The starting design is a 76-residue helical minibinder that sits against shikimate kinase mainly through its third helix. All structures and binding effects here are predictions, made by scoring modelled interfaces rather than by measurement.

Target sequence: MKNIVLIGMPGCGKSTFGKRMAKRLQLPFYDADTVLEEREQRTIKAFFAESEDAFRAAETRTLAYLAECDGAVIATGGGAVKRAENMELLKRGGVVVFIDRKPENIIGCIAGDARPLLAADKQKLYTLYNERIALYRRYADYTIDNNGDFGRVLHELLNIAAKLEG

Starting binder: MSEEARKNLRKQLSAVSEEILELVEEYADKLIKRGADYDTIQELQAEAEDAEIEKERVGSEEAIRRYREWLEKQLQ

Co-folded model of the target and the binder:
């Protein structure tokens, strides 16, 4: 059975909806960043302190491991799409689903907080979205809109899974 | 919580009853003040949808009780 691989921005719902999808389908769920830290016995913060390349290499090793799963739901880190090798590994036995949530909606429930740290975090999300949206669209086999009602996201994910089992 | 945030939350949870919406707003506000990230708030919203659906299986009173219990755990 093909894996279901979730890509998208930080805060787009990869883990939130991925866990719920996996529960409904009785499939294993993996958060790639969590698996990375467990297997490498190092935090992602520690990897980045060495270099981004150190982190990206560990990410590729982790995704290679996860790509060998049979019928798992895999939530990837927001930057997994930056290396084509990652996506090639994941697509061999999996279907890639982009959960598209715009930065304004990711922050929307806390809008109106005027703290400088919040403003800087918001700007970082816009910058990341602009840098990565073309990559998310390039690699997606399916795109799900998470800019409206939450109930539709899980429904659409379950519909995609039903097509794969078909 | 700001008026805009409340409006956005309600738009995203259009199928959720007023009782559960009030819980989401109360606990989201507490968690945001404690520095909760976007994923945490998203979990509250998704769990609210689950609780609304659960009313059909266990009844409104029990579904709300379970959701409040889950919300309390998020504050720990």
């Amino acid at each position: 059975m093909k894996n279901i691989v979730l890509i998208g921005m930080p805060g787009c719902g990869k883990s939130t909806f991925g866990k719920r999808m996996a529960k409904r389908l009785q499939l294993p769920f993996y958060d790639a960043d969590t698996v990375l830290e467990e297997r490498e016995q190092r935090t992602i913060k520690a990897f980045f302190a060495e270099s981004e390349d150190a982190f990206r290499a560990a990410e590729t090793r982790t995704l290679a491991y996860l790509a060998e799963c049979d019928g798992a739901v895999i939530a990837t880190g927001g930057g997994a799409v930056k290396r084509a090798e990652n996506m090639e590994l994941l697509k061999r036995g999996g279907v890639v689903v982009f959960i598209d949530r715009k930065p304004e909606n990711i922050i929307g429930c806390i809008a109106g907080d005027a703290r400088p740290l919040l403003a800087a975090d918001k700007q970082k999300l816009y910058t990341l979205y602009n840098e990565r949206i073309a990559l998310y669209r390039r690699y997606a086999d399916y795109t799900i809109d998470n800019n409206g009602d939450f109930g539709r996201v899980l429904h659409e994910l379950l519909n995609i899974a039903a097509k794969l089992e078909g | 919580m700001s008026e805009e945030a409340r409006k956005n939350l309600r738009k995203q949870l259009s199928a959720v009853s007023e009782e559960i919406l009030e819980l989401v707003e109360e606990y989201a506000d507490k968690l945001i003040k404690r520095g909760a990230d976007y994923d945490t708030i998203q979990e509250l919203q998704a769990e609210a949808e689950d609780a609304e659906i659960e009313k059909e299986r266990v009844g409104s009173e029990e579904a709300i009780r379970r959701y409040r219990e889950w919300l309390e755990k998020q504050l720990q």

On helix 3, the binder's Glu43, Glu47 and Asp50 face a basic patch formed by target Lys19 and Arg20. Binder Gln12, Gln42, Gln45 and Glu49 gather around target Phe150, while binder Ile32, Tyr38 and Ile41 rest on the target loop containing Cys109 and Ile110. This design is the current lead until something outranks it.

## Round 1: Glu43Lys

Glu43Lys scores far below the starting design. The glutamate hydrogen-bonds to target Thr16 and forms salt bridges with Lys19 and Arg20, whereas the lysine variant cannot be placed reliably. Losing those interactions is the likely cost, and a positive charge beside the basic patch may add to it.

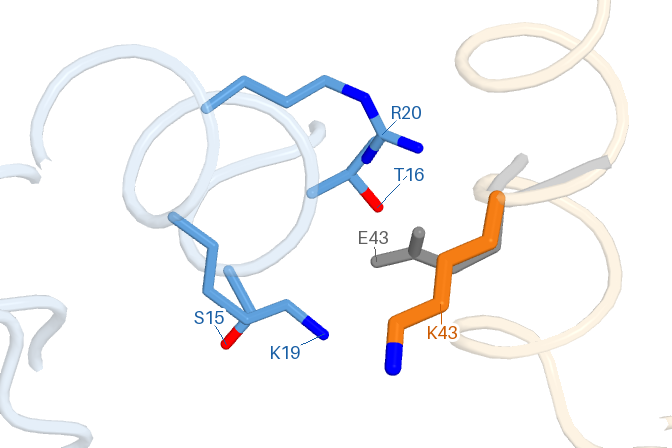
Glu43Lys laid onto the earlier pose, with the old side chain gray, the new one orange, and target residues including Thr16, Lys19 and Arg20 blue. The close-ups each come from a single predicted structure, whose polar contacts are dashed; the text goes by what most predictions agree on, which may be fewer bonds.

## Round 2: Ser14Tyr

Predicted binding is reduced by Ser14Tyr. This serine, in the loop after helix 1, hydrogen-bonds to target Asp149 through both backbone and side chain. With tyrosine the pose is uncertain; a bulky ring probably cannot reproduce that close polar fit.

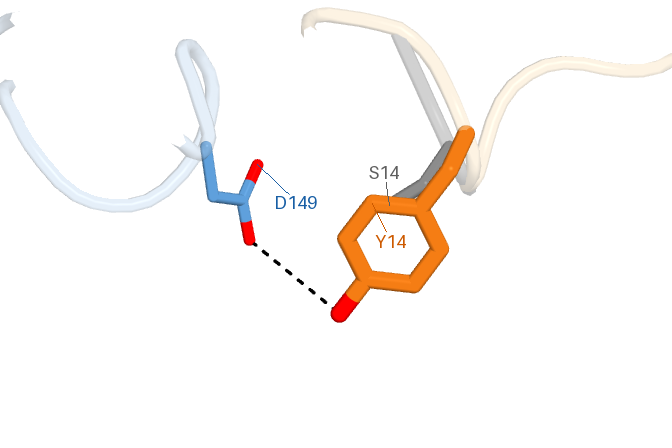
Ser14Tyr beside target Asp149.

## Round 3: Gln45Arg

Gln45Arg ranks far worse than the current lead. The helix 3 glutamine lies against target Phe150, and the arginine version has no dependable docking, so it is unclear whether length, charge or the lost packing is responsible.

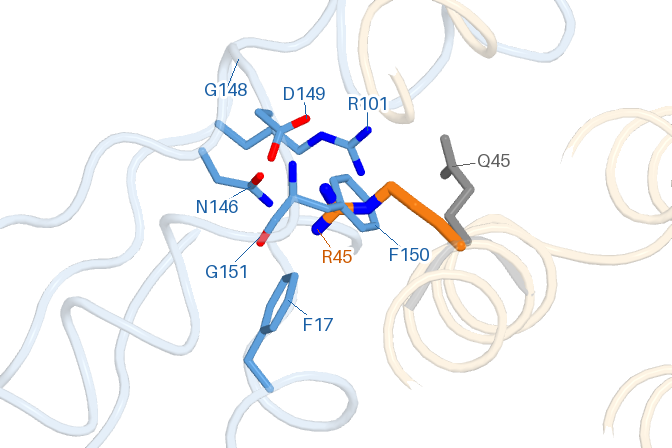
Gln45Arg overlaid on the earlier pose, near target Arg101, Asp149 and Phe150.

## Round 4: Asp50Tyr

Asp50Tyr, further along helix 3, is predicted to be very harmful. It removes a salt bridge to target Arg20 and leaves the binder's placement in doubt. A neutral ring appears to be a poor substitute for the carboxylate here.

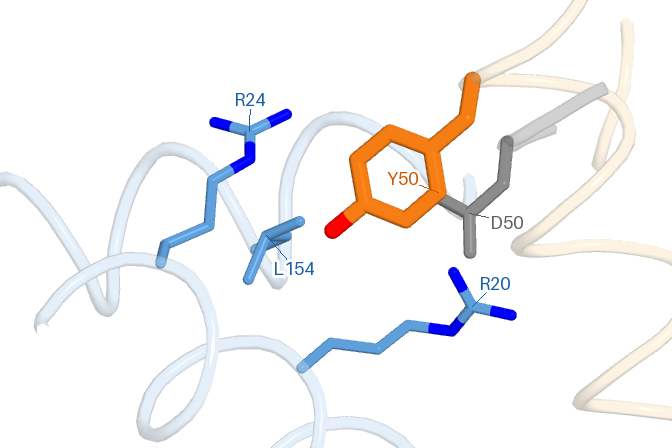
Asp50Tyr with target Arg20, Arg24 and Leu154.

## Round 5: Glu43Ala

With Glu43Ala, predicted binding is greatly reduced. A methyl group cannot make the polar bonds to target Thr16, Lys19 and Arg20, and no convincing pose emerges. Since alanine adds neither bulk nor positive charge, simply losing the glutamate seems enough to do the damage.

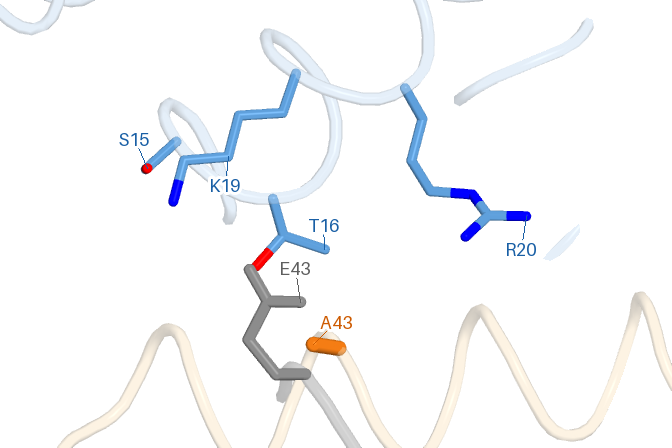
Glu43Ala facing target Thr16, Lys19 and Arg20.

## Round 6: Gln45Ala

Gln45Ala is far inferior by the score. Trimming the side chain removes the atoms likely to meet target Phe150, and the complex is no longer modelled with confidence. Taken with the arginine result, this suggests that glutamine's particular size and polarity suit the site.

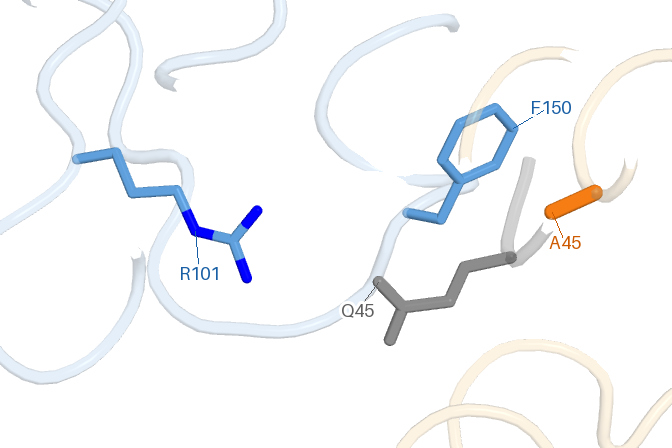
Gln45Ala near target Arg101 and Phe150.

## Round 7: Ser2Asp

Ser2Asp leaves predicted binding essentially unchanged and is not kept. Near the binder's N-terminus, serine only grazes target Ala111 and Gly112; aspartate does the same and also brushes Asp113. Binder Gln12 gains a hydrogen bond to target Arg101 without evident benefit.

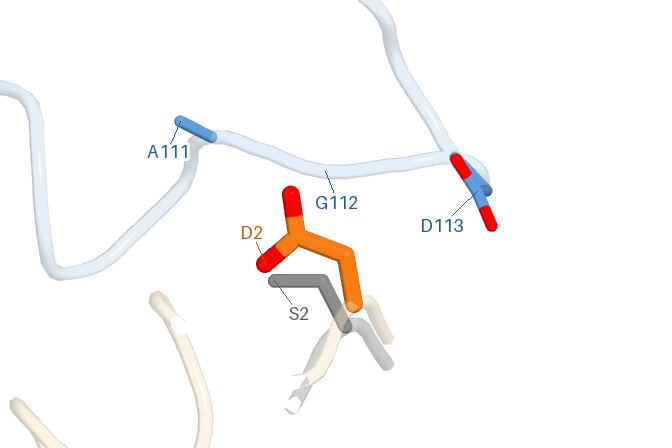
Ser2Asp alongside target Ala111, Gly112 and Asp113.

## Round 8: Glu43Ser

Glu43Ser ranks far below the current lead, which is still the starting design. The variant finds no reliable position on the target. Serine can hydrogen-bond, but it is short and neutral, so it presumably cannot replace glutamate's links to target Thr16, Lys19 and Arg20.

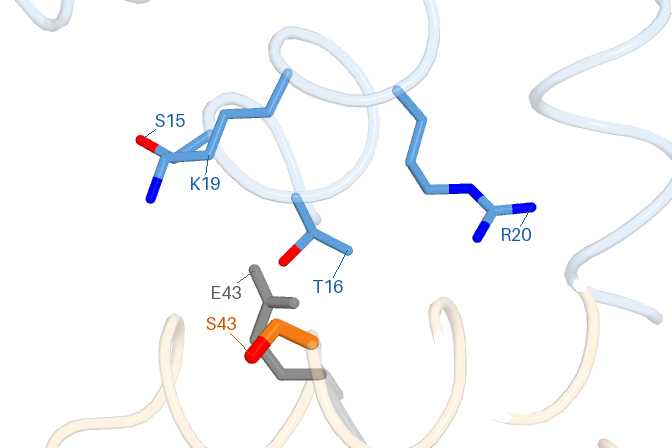
Glu43Ser opposite target Thr16, Lys19 and Arg20.

## Round 9: Glu49Tyr

Glu49Tyr improves predicted binding and becomes the current lead. The helix 3 glutamate touches target Phe150 but sits close to the similarly charged Asp149. Tyrosine instead lies against target Gly151, where the lack of a side chain lets a ring approach the backbone.

Relief of repulsion and new packing may both contribute. Elsewhere, binder Ser2 and Asn8 gain contact with target Gly112 and Gly108 respectively, and binder Gln12 hydrogen-bonds to target Arg101.

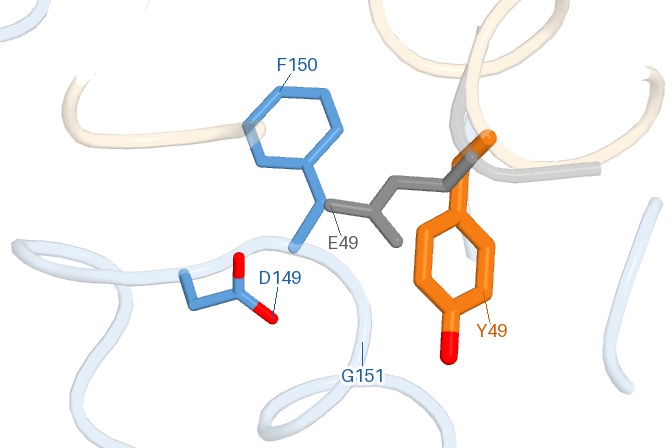
Glu49Tyr with target Asp149, Phe150 and Gly151.

## Round 10: Glu43Met

Glu43Met scores far below the new lead. Methionine has the length to imitate glutamate's packing against target Thr16, but cannot form the salt bridges to Lys19 and Arg20. Its pose is unresolved, and reach alone appears insufficient.

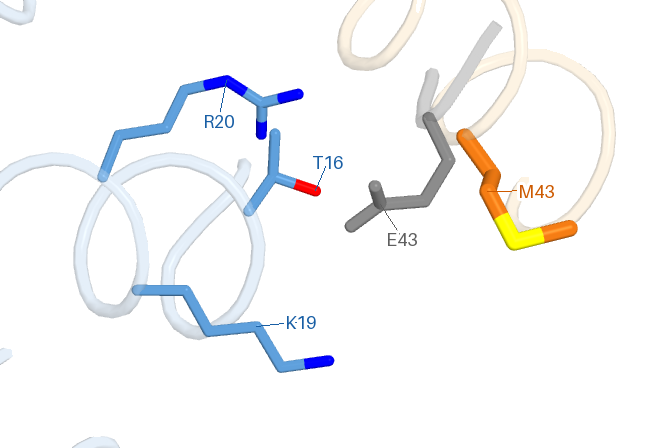
Glu43Met near target Thr16, Lys19 and Arg20.

## Round 11: Glu43Arg

Glu43Arg is predicted to be harmful. In place of glutamate's bonds to target Thr16, Lys19 and Arg20, arginine makes no consistent contact, and binder Gln42 loses its hydrogen bond to target Arg101. This again points to a need for the acid.

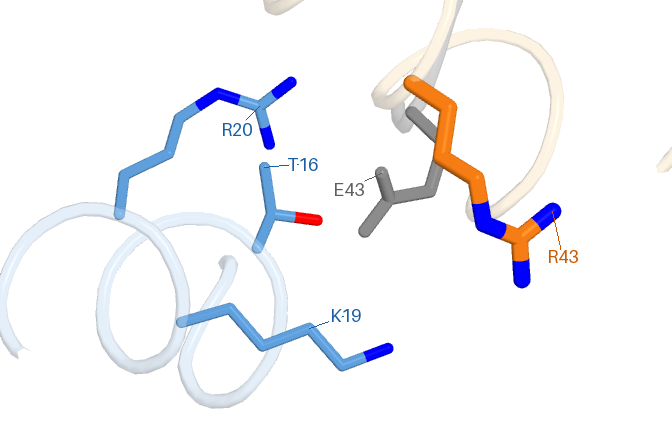
Glu43Arg beside target Thr16, Lys19 and Arg20.

## Round 12: Gln45Tyr

Gln45Tyr ranks worse than the current lead. Tyrosine still meets target Phe150, but the binder shifts. Binder Asn8 trades packing at target Gly108 for a hydrogen bond to the Glu104 backbone, and binder Tyr38 picks up target Arg101 and Cys109. Meanwhile, binder Ser14 loses its backbone bond to target Asp149, and binder Ser2 leaves target Gly112. The ring seems to fit only in a less favorable arrangement.

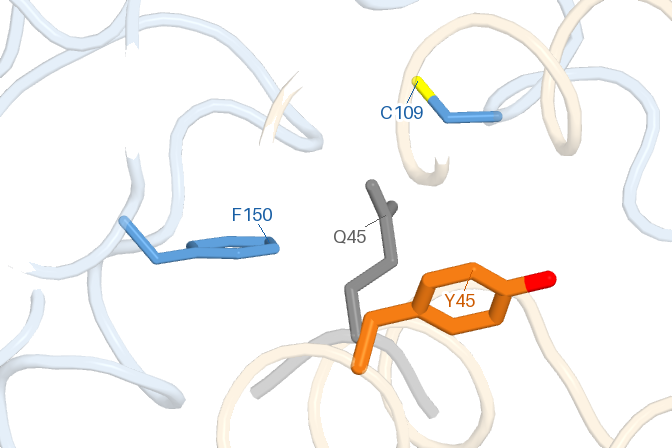
Gln45Tyr with target Cys109 and Phe150.

## Round 13: Gln42Phe

Gln42Phe is superior by the score and is carried forward with Tyr49. In the middle of the interface, the helix 3 glutamine hydrogen-bonds to target Thr16 and Arg101 and touches Thr16 and Phe150. Phenylalanine gives up those bonds and nestles among target Gly13, Thr16, Phe17, Arg101 and Phe150.

Filling this partly aromatic pocket is apparently worth more than the polar bonds, even though packing is also lost between binder Ser2 and target Gly112, and between binder Asp50 and target Arg20.

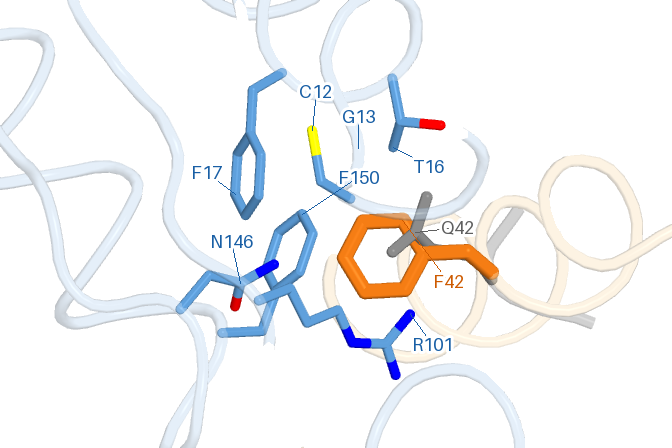
Gln42Phe among target Gly13, Thr16, Phe17, Arg101 and Phe150.

## Round 14: Glu47Phe

Predicted binding drops with Glu47Phe. A salt bridge from helix 3 to target Arg20 becomes a glancing contact, which is probably the main cost. Binder Leu9 and Gln12 gain interactions, but binder Lys11, Ser14 and Ile41 lose others. The ring that suits position 42 does not transfer to this charged surface.

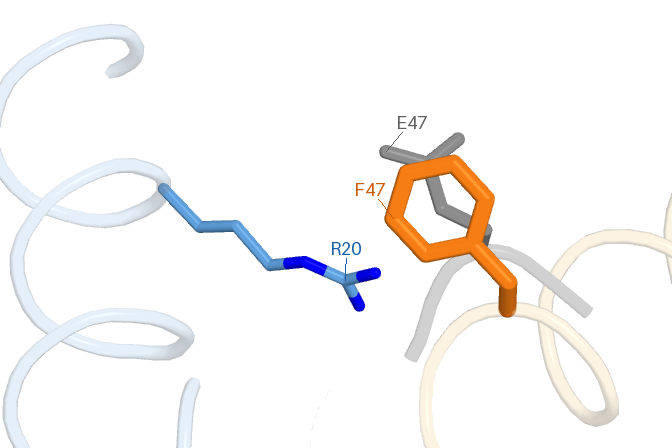
Glu47Phe next to target Arg20.

## Round 15: Ala46Gly

Ala46Gly scores far above the current lead and is kept. Alanine rests against target Arg20 and Phe150, while with glycine the backbone hydrogen-bonds to Arg20. Binder Ala5 and Leu9 now reach target Cys109 as binder Ile41 leaves it, and binder Leu13 meets target Phe150.

Glycine usually destabilizes a helix, but removing the methyl group may let helix 3 settle closer and bring other parts of the binder into contact.

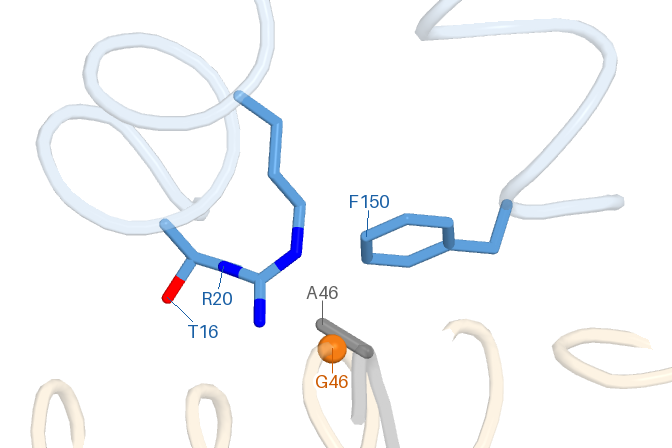
Ala46Gly with target Thr16, Arg20 and Phe150.

## Round 16: Ala5His

Ala5His ranks about level with the current lead and is not adopted. This helix 1 position swaps target Cys109 for packing on Ala111 and Arg115, with a hydrogen bond to the latter. Binder Asp29 gains target Gly112, but binder Asn8 and Leu9 lose target Gly108 and Cys109 respectively. The gains and losses plausibly cancel.

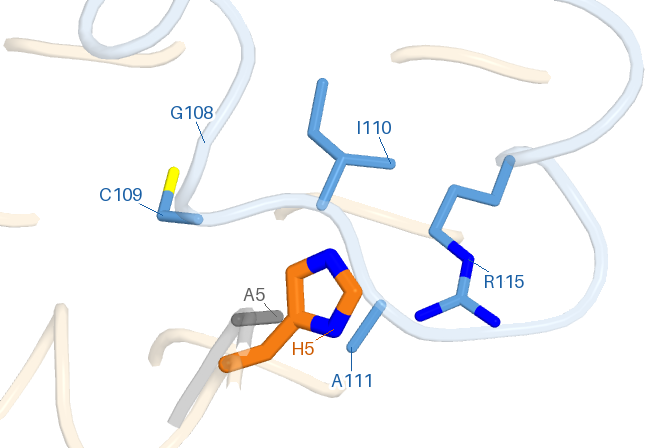
Ala5His near target Cys109, Ala111 and Arg115.

## Round 17: Glu25Arg

Glu25Arg is predicted to be harmless but no help, so the current lead stands. The helix 2 glutamate only skims target Cys109, and arginine has no lasting partner. Binder Asp29 gains contacts while binder Ala5, Leu9 and Lys11 lose some. Charge seems to matter little at this peripheral position.

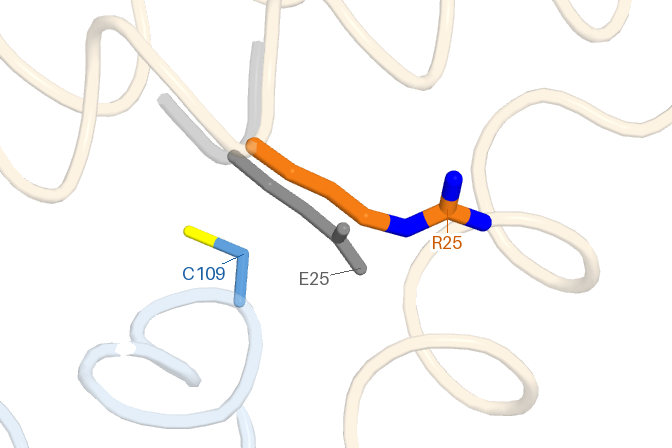
Glu25Arg beside target Cys109.

## What this target wants

The best design combines Gln42Phe, Ala46Gly and Glu49Tyr. It ranks far better than the start, and its interface is confidently predicted.

Final binder: MSEEARKNLRKQLSAVSEEILELVEEYADKLIKRGADYDTIFELQGEAYDAEIEKERVGSEEAIRRYREWLEKQLQ

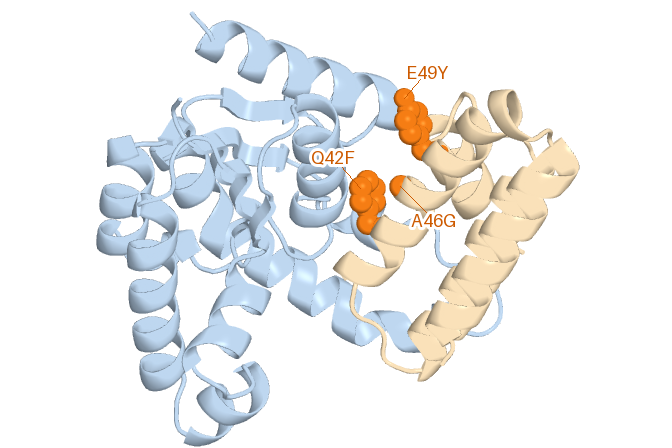
The final complex, with the target pale blue, the binder pale orange and the changed side chains as orange spheres.

The predictions favor an interface carried by helix 3, with acids at binder positions 43, 47 and 50 facing the target's Lys19 and Arg20 patch. They also favor phenylalanine at 42 in the pocket by target Phe17 and Phe150, glycine at 46 beside target Arg20, and tyrosine rather than glutamate at 49 near target Asp149. Binder Gln12 and Ser14 add hydrogen bonds around that same aspartate, while binder Ile32, Tyr38 and Ile41 cover target Ile110 with hydrophobic surface.

By these predictions, the changes to avoid are neutral or positive replacements in the acidic row, especially at Glu43, and a bulky ring at Ser14. Gln45 is also best retained, since alanine, arginine and tyrosine all rank below it. The changes tried at binder positions 2, 5 and 25 make little difference.